Biochemist: The target is a DUF1367 domain-containing protein from Pseudomonadota, possibly just one domain of it, and the binder is a 72-residue minibinder.

Target sequence: MAEITLVKLPDGKLEGLSDSDKAAYKRFKSRLSNLEAGELVEIEALLPRNSKFHRKFFALINLGFEHWDSGRTHKKYKGVEVTKNFDRFREDVLVLAGFYDQVFDLNGKMKLVAKSIKFARMEQDEFERLYSASLDVLLAKVFSNYKGRDEVNAIVEKIMRFV

Starting binder: SLSPEEREELDRLIEELYREFRRALRRLYRRSGGSGNPSADALDKFPNDPEYRRAFRRLTDALIERVRRESQ

Predicted starting complex, target first:
Amino acid sequence: MAEITLVKLPDGKLEGLSDSDKAAYKRFKSRLSNLEAGELVEIEALLPRNSKFHRKFFALINLGFEHWDSGRTHKKYKGVEVTKNFDRFREDVLVLAGFYDQVFDLNGKMKLVAKSIKFARMEQDEFERLYSASLDVLLAKVFSNYKGRDEVNAIVEKIMRFV
Amino acid sequence: SLSPEEREELDRLIEELYREFRRALRRLYRRSGGSGNPSADALDKFPNDPEYRRAFRRLTDALIERVRRESQ
């Protein structure tokens, strides 16, 4: 069975998030109704735990990315225009913030690779460390014209109210 | 600091830019097969799309101005 993403509706019922999720959920419910007494079905449910962590972190990174600066957008390398990439920016911030793994490349040299962040399983104190370290990187590298942590945090909170 | 008139004008601009951002997210969400209203979880689904980047930038520039002028 494929993964199905469900959303809880205001009345408390679950429904598929996308049209494909709705179709898959309908098929899943039909399969459940056809079970005989004593038949087993295994279900694995991943409950996203900290959607606010996810939103807040990505609001911070989006703010940094958008205001990361100007000399790097549309630069050319060997006649080919090179543009900003959000995924690479996020990974660079994570590495600089200390959230990386060490791996070997084909030449045997050690490289730092950004960790995959699992917000759904993250505790409050772990998130605060991730956010604070990432904010410090951005203050040093990107937010040079900001008054510090409090100004950036005020902007992030505004972003979160609208998204 | 902001006069009451300036505050109202800036807040009206922010509301319009927010509506533009939400419209952009809805269009992108539909193209990807999503339904309903996009949430903040959609922030990481379209980060390199030019429509998303432009709408996000316009909204956040106004929000930055609002924060900075409020704190003066």

What does the site look like?

Structural biologist: It is mostly helical. Binder helix 3 lies along target Asn62, Glu66, His67, Ile155, Lys158 and Ile159. Helix 1 meets target Phe162, helix 2 meets target Phe58, and the following loop reaches target Phe86. All structures and binding effects here are computed, not measured.

Biochemist: What does swapping binder leucine 59 to phenylalanine do?

Structural biologist: It is predicted to be beneficial, and this design becomes the running best. Leu59, in helix 3, has no stable contact with the target, whereas Phe59 rests against target Phe162. The larger ring probably bridges a gap between the two hydrophobic surfaces.

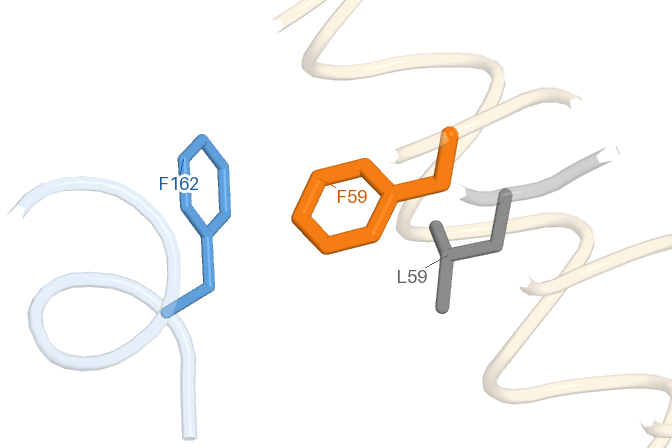
Leucine 59 to phenylalanine beside target Phe162, with the old side chain gray, the new one orange and the target blue. These views use one predicted model apiece and draw its polar contacts as dashes; the text goes by what most predictions agree on, which may be fewer bonds.

Biochemist: What about tyrosine 18 to leucine with proline 47 to methionine?

Structural biologist: Predicted binding is much weaker. In helix 1, Leu18 still touches target Phe162 but loses tyrosine's hydrogen bond to that backbone and its contact with target Val163. In the loop, Met47 meets target Phe86 as proline does, while helix 2 loses contacts. Neither swap can be blamed alone.

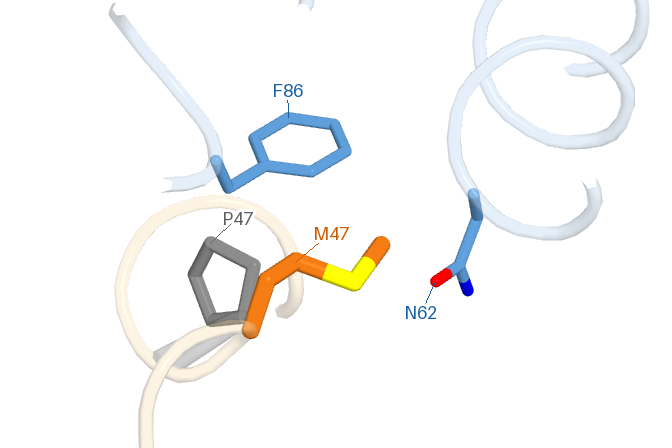
Proline 47 to methionine, with target Asn62 and Phe86.

Biochemist: And tyrosine 29 to glutamate?

Structural biologist: That is computed to be strongly unfavorable. Neither residue at this helix 1 position steadily touches the target, so direct contacts don't explain it. Binder Leu43 loses target Phe58, and binder Asn48 loses its hydrogen bonds to the target, which may reflect a disturbance within the binder.

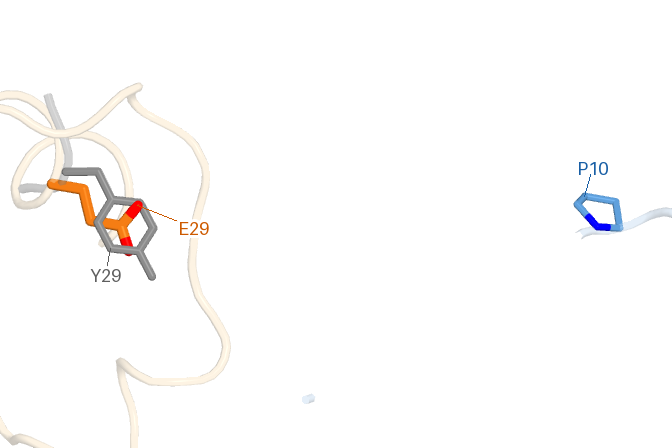
Tyrosine 29 to glutamate, with target Pro10.

Biochemist: How does proline 47 to aspartate fare?

Structural biologist: It is predicted to be highly deleterious. Asp47 still touches target Phe86, but the binder shifts, losing hydrogen bonds from its Asn48 to target Asp87 and its Tyr52 to target Asn62. A charge is probably poorly suited to this aromatic surface.

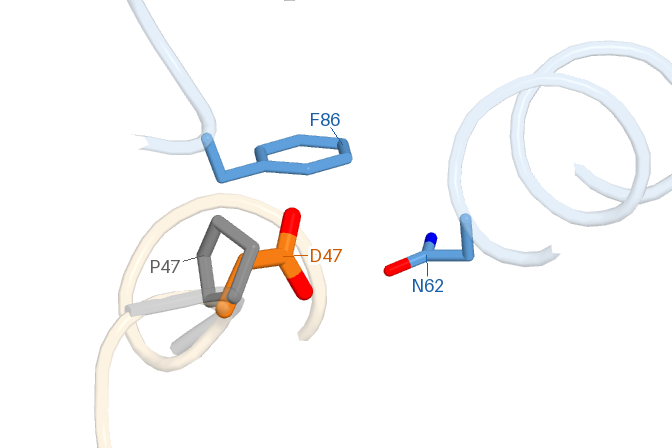
Proline 47 to aspartate near target Asn62 and Phe86, with the old binder overlaid on the new pose.

Biochemist: What about binder leucine 63 to valine?

Structural biologist: Predicted binding is stronger, so it joins Phe59 in the running best. This helix 3 position keeps target Lys158 and Ile159 and adds Ile155, while binder Asp11 gains a salt bridge to that lysine. The shorter, branched side chain may let the helices fit together more closely.

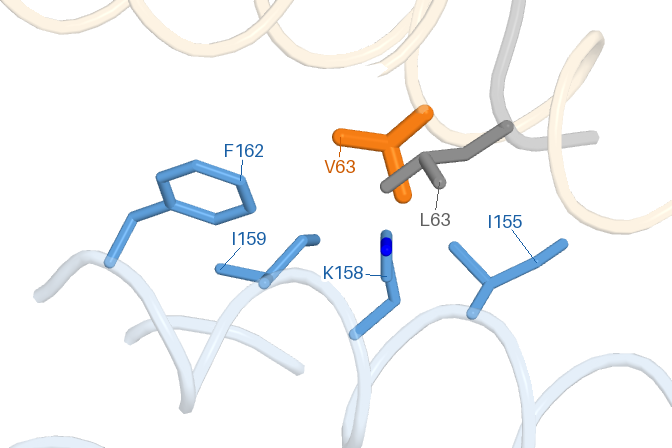
Leucine 63 to valine, with target Ile155, Lys158, Ile159 and Phe162.

Biochemist: And asparagine 48 to tyrosine with valine 67 to tyrosine?

Structural biologist: The pair is computed to be very unfavorable. In the loop, Tyr48 trades a hydrogen bond with target Asp87 for one to the target Lys84 backbone. In helix 3, Tyr67 adds contact with target Glu151, but binder Val63 loses target Ile159 and binder Asp11 loses its salt bridge. Either ring might be too bulky.

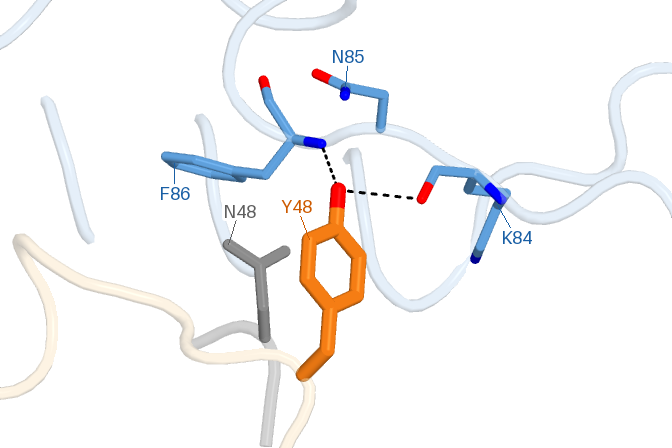
Asparagine 48 to tyrosine near target Lys84, Asn85 and Phe86, with the old binder overlaid on the new pose.

Biochemist: What does aspartate 11 to glutamate do?

Structural biologist: It is predicted to be neutral and isn't kept. Both acids reach from helix 1 to form a salt bridge with target Lys158, so the extra length seems to offer little.

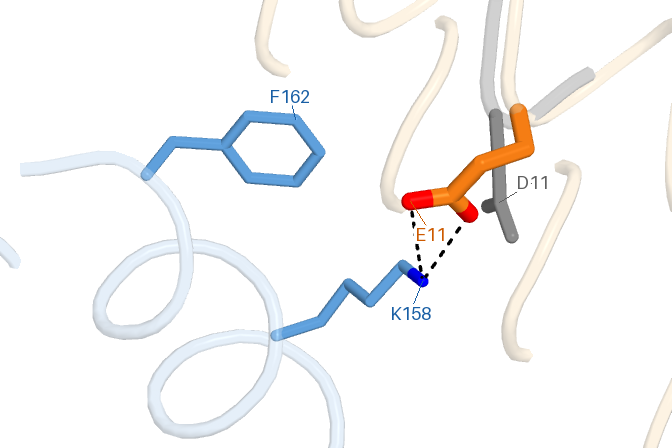
Aspartate 11 to glutamate, with target Lys158 and Phe162.

Biochemist: How about glutamate 15 to arginine with leucine 43 to methionine?

Structural biologist: Predicted binding is essentially unchanged, and the running best stands. In helix 1, Arg15 lies against target Phe162, which glutamate only grazes. In helix 2, Met43 meets target Phe58 in place of Arg55 and Val163. Contacts are rearranged with no apparent net gain.

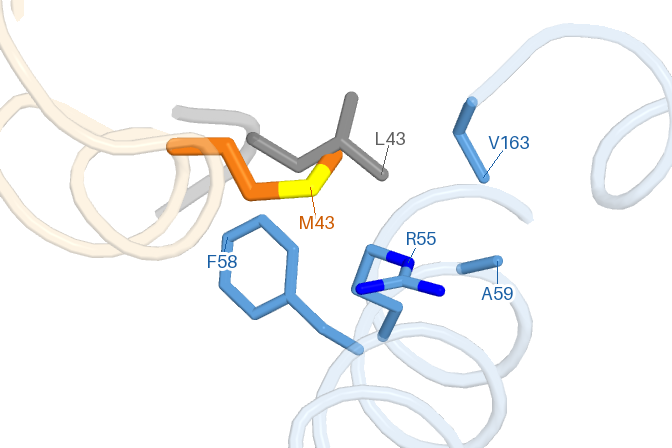
Leucine 43 to methionine, with target Arg55, Phe58 and Val163.

Biochemist: And aspartate 41 to glutamate?

Structural biologist: That is computed to be neutral, so Asp41 stays. This helix 2 position gives up a salt bridge with target Arg55 and touches target His54 instead, while binder Tyr52 gains target Phe58. The changes may offset one another.

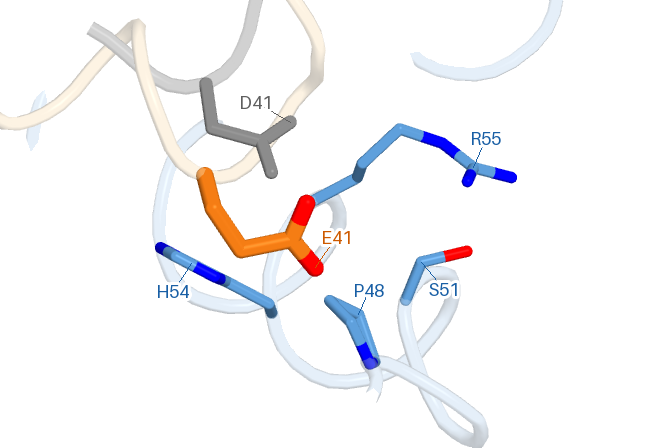
Aspartate 41 to glutamate, with target His54 and Arg55.

Biochemist: What about arginine 53 to histidine with phenylalanine 56 to tyrosine?

Structural biologist: Predicted binding is weaker with these helix 3 swaps. Arg53 hydrogen-bonds to target Asn62, lies against target Phe65 and forms a salt bridge with target Glu66, whereas His53 reaches only the glutamate. Tyr56 touches target Asn62 just as phenylalanine does. I suspect the lost arginine, but this design doesn't isolate it.

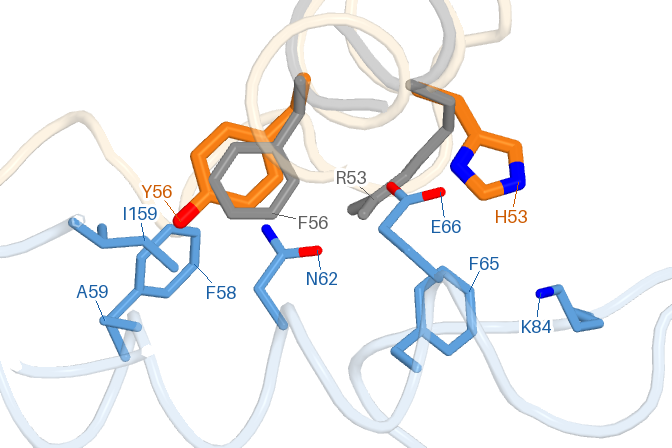
Arginine 53 to histidine and phenylalanine 56 to tyrosine, with target Asn62, Phe65 and Glu66.

Biochemist: And alanine 40 to isoleucine with isoleucine 64 to lysine?

Structural biologist: Together they are predicted to be deleterious. In helix 2, Ile40 loses alanine's faint contact with target Arg55 and Val163. In helix 3, Lys64 keeps target His67 and Ile155 and adds Tyr146. Placing a charge among those side chains may be costly, though either swap could be responsible.

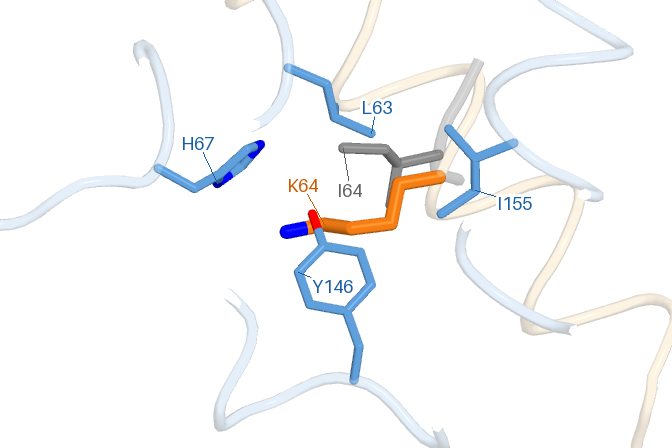
Isoleucine 64 to lysine, with target His67, Tyr146 and Ile155.

Biochemist: What happens with tyrosine 18 to alanine and proline 47 to valine?

Structural biologist: The design is computed to be favorable, and both swaps enter the running best. Val47 keeps target Phe86 and adds Phe58, plausibly suiting that aromatic patch. Ala18 still touches target Phe162, while binder Arg22 takes over tyrosine's hydrogen bond to that backbone and binder Phe21 picks up target Val163. The credit can't be divided between the swaps.

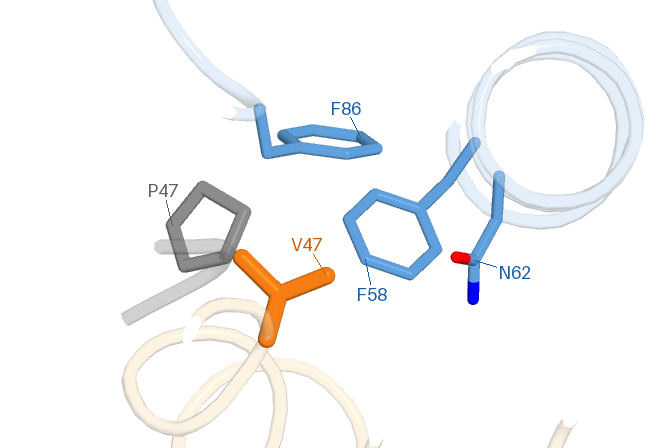
Proline 47 to valine, with target Phe58, Asn62 and Phe86.

Biochemist: How about arginine 53 to glutamate with threonine 60 to phenylalanine?

Structural biologist: Predicted binding is far weaker, and the binder's placement is too uncertain to describe new contacts. In the running best, Arg53 pairs with target Glu66, and Thr60, also in helix 3, hydrogen-bonds to target His67 while touching target Leu63 and Ile159. Charge repulsion and crowding are both plausible.

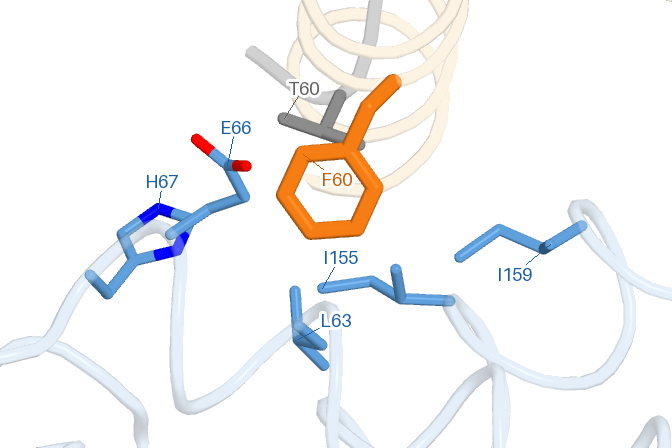
Threonine 60 to phenylalanine, with target Leu63, His67 and Ile159.

Biochemist: And isoleucine 14 to valine?

Structural biologist: It is predicted to be neutral, so Ile14 remains. Both side chains reach target Phe162 from helix 1, suggesting that a slightly smaller hydrophobic group is enough.

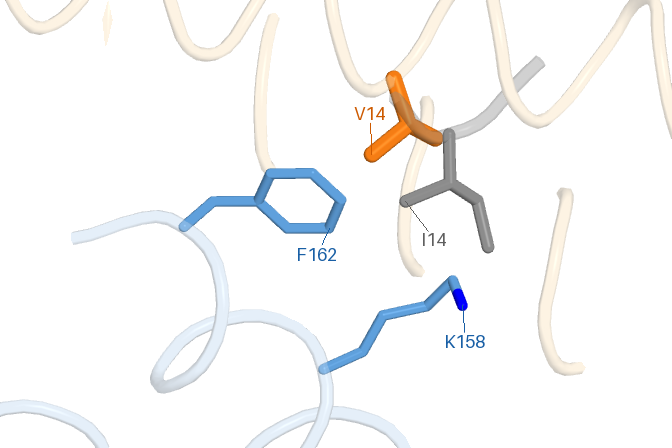
Isoleucine 14 to valine, with target Lys158 and Phe162.

Biochemist: What about phenylalanine 56 to tryptophan with aspartate 61 to asparagine?

Structural biologist: Predicted binding stays about level, and neither is kept. Trp56 adds a hydrogen bond to the target Asn62 backbone and exchanges target Leu63 for Ile159. Further along helix 3, Asn61 only brushes target His67, as aspartate does. There seems to be room for a larger ring, with no evident benefit.

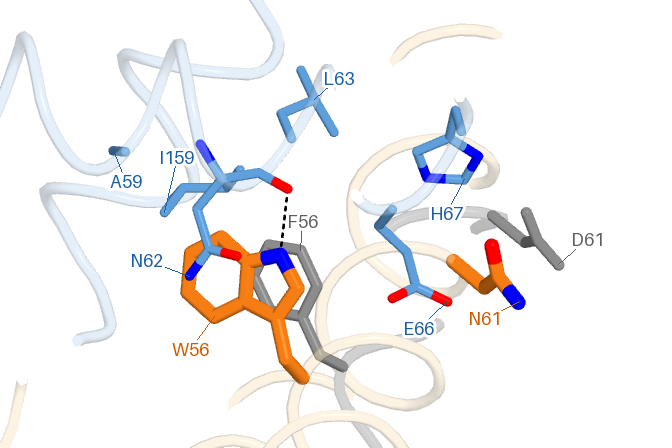
Phenylalanine 56 to tryptophan and aspartate 61 to asparagine, with target Asn62, Glu66, His67 and Ile159.

Biochemist: How does arginine 22 to methionine fare?

Structural biologist: It is computed to be unfavorable. Met22 touches target Val163 from helix 1, but its side chain cannot donate arginine's hydrogen bond to the target Phe162 backbone. Binder Asp41 and Asp44 also lose their salt bridges to target Arg55, so that bond may help position the binder.

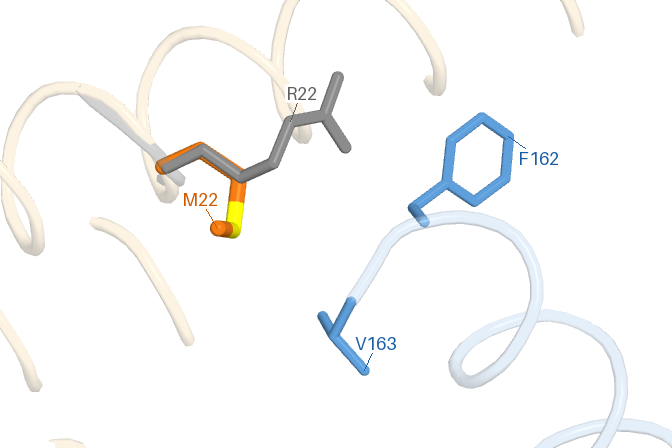
Arginine 22 to methionine near target Phe162 and Val163, with the old binder overlaid on the new pose.

Biochemist: And arginine 53 to histidine by itself?

Structural biologist: That is predicted to be strongly deleterious. His53 touches target Phe65 and hydrogen-bonds to target Glu66, but lacks arginine's salt bridge and its bond to target Asn62. Shorter and mostly uncharged, histidine apparently cannot serve all these partners at once.

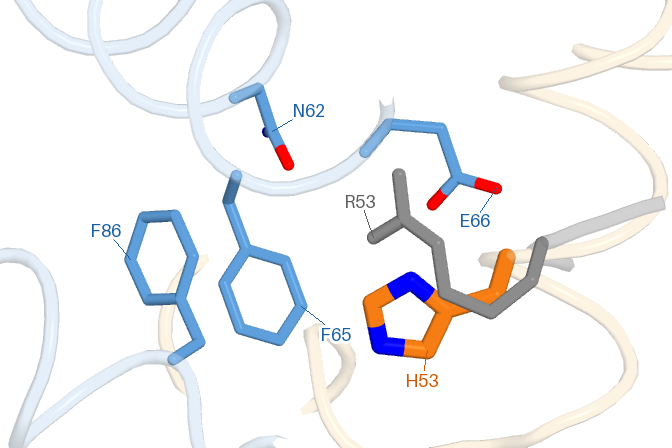
Arginine 53 to histidine, with target Asn62, Phe65 and Glu66.

Biochemist: What about valine 47 to proline with valine 63 to leucine?

Structural biologist: Predicted binding is weaker with these starting residues restored. Pro47 loses target Phe58, and binder Leu63 trades target Ile155 for Phe162. This agrees with the earlier preference for valine at 63, though proline's share remains unclear.

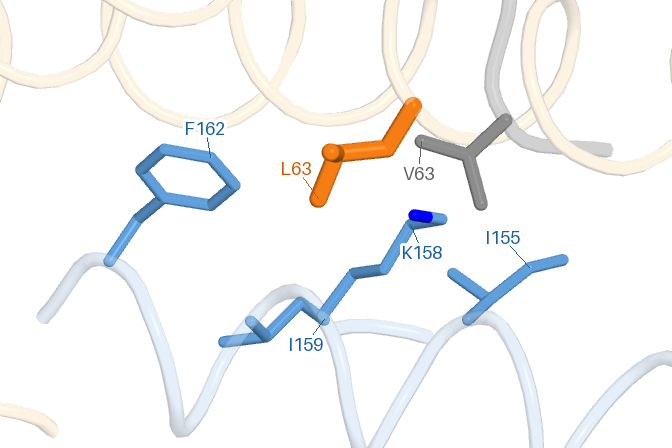
Valine 63 to leucine, with target Ile155, Lys158, Ile159 and Phe162.

Biochemist: And isoleucine 14 to tryptophan?

Structural biologist: The swap is computed to be highly unfavorable. Trp14 keeps target Phe162 and adds Lys158, but the helix 2 salt bridges to target Arg55 disappear, and binder Thr60 loses target Leu63. The bulky ring may nudge the binder out of position.

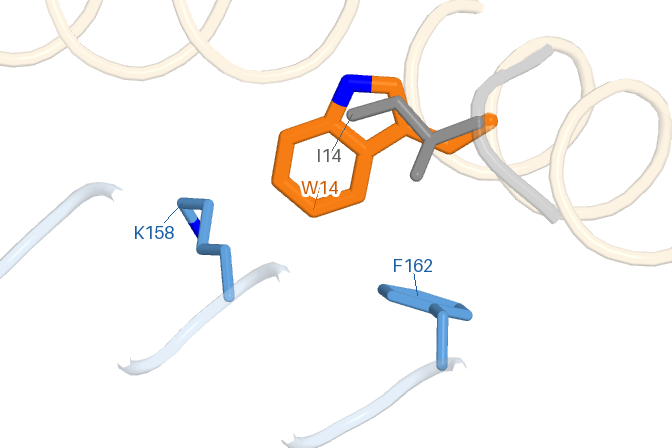
Isoleucine 14 to tryptophan near target Lys158 and Phe162, with the old binder overlaid on the new pose.

Biochemist: Which design is best overall?

Structural biologist: The one combining tyrosine 18 to alanine, proline 47 to valine, leucine 59 to phenylalanine and leucine 63 to valine. Its predicted binding is far stronger than the starting binder's, and its interface is modelled with confidence.

Its sequence: SLSPEEREELDRLIEELAREFRRALRRLYRRSGGSGNPSADALDKFVNDPEYRRAFRRFTDAVIERVRRESQ

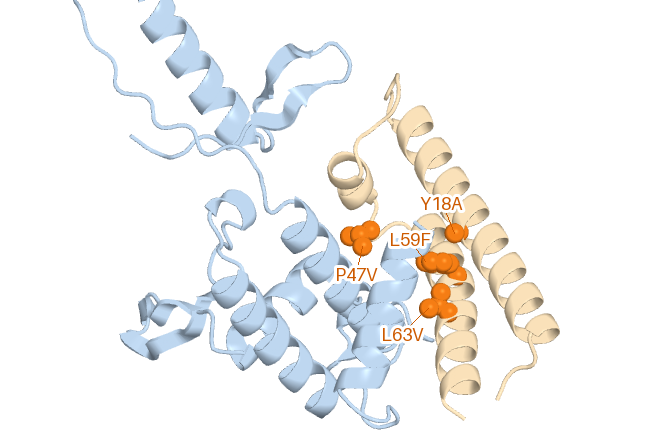
The final complex, with the target pale blue, the binder pale orange and the changed side chains as orange spheres.

Biochemist: So what does this target want from a binder?

Structural biologist: The predictions favor closely fitted hydrophobic side chains along helix 3: an aromatic ring at 59 against target Phe162, and a compact valine at 63 against target Ile155 and Ile159. They also favor arginine at 53, spanning target Asn62, Phe65 and Glu66. The best design retains an aromatic at 56, threonine at 60 and aliphatic residues at 64 and 67, though these are varied only in pairs.

Elsewhere, they favor isoleucine or valine at binder position 14, alanine at 18 together with valine at 47, and arginine at 22 to hydrogen-bond with the target Phe162 backbone. They disfavor acids at binder positions 29 and 47, tryptophan at 14, methionine at 22 and histidine at 53. Added bulk is predicted to help where it seems to fill a gap, but a new contact can come at the expense of others across the interface.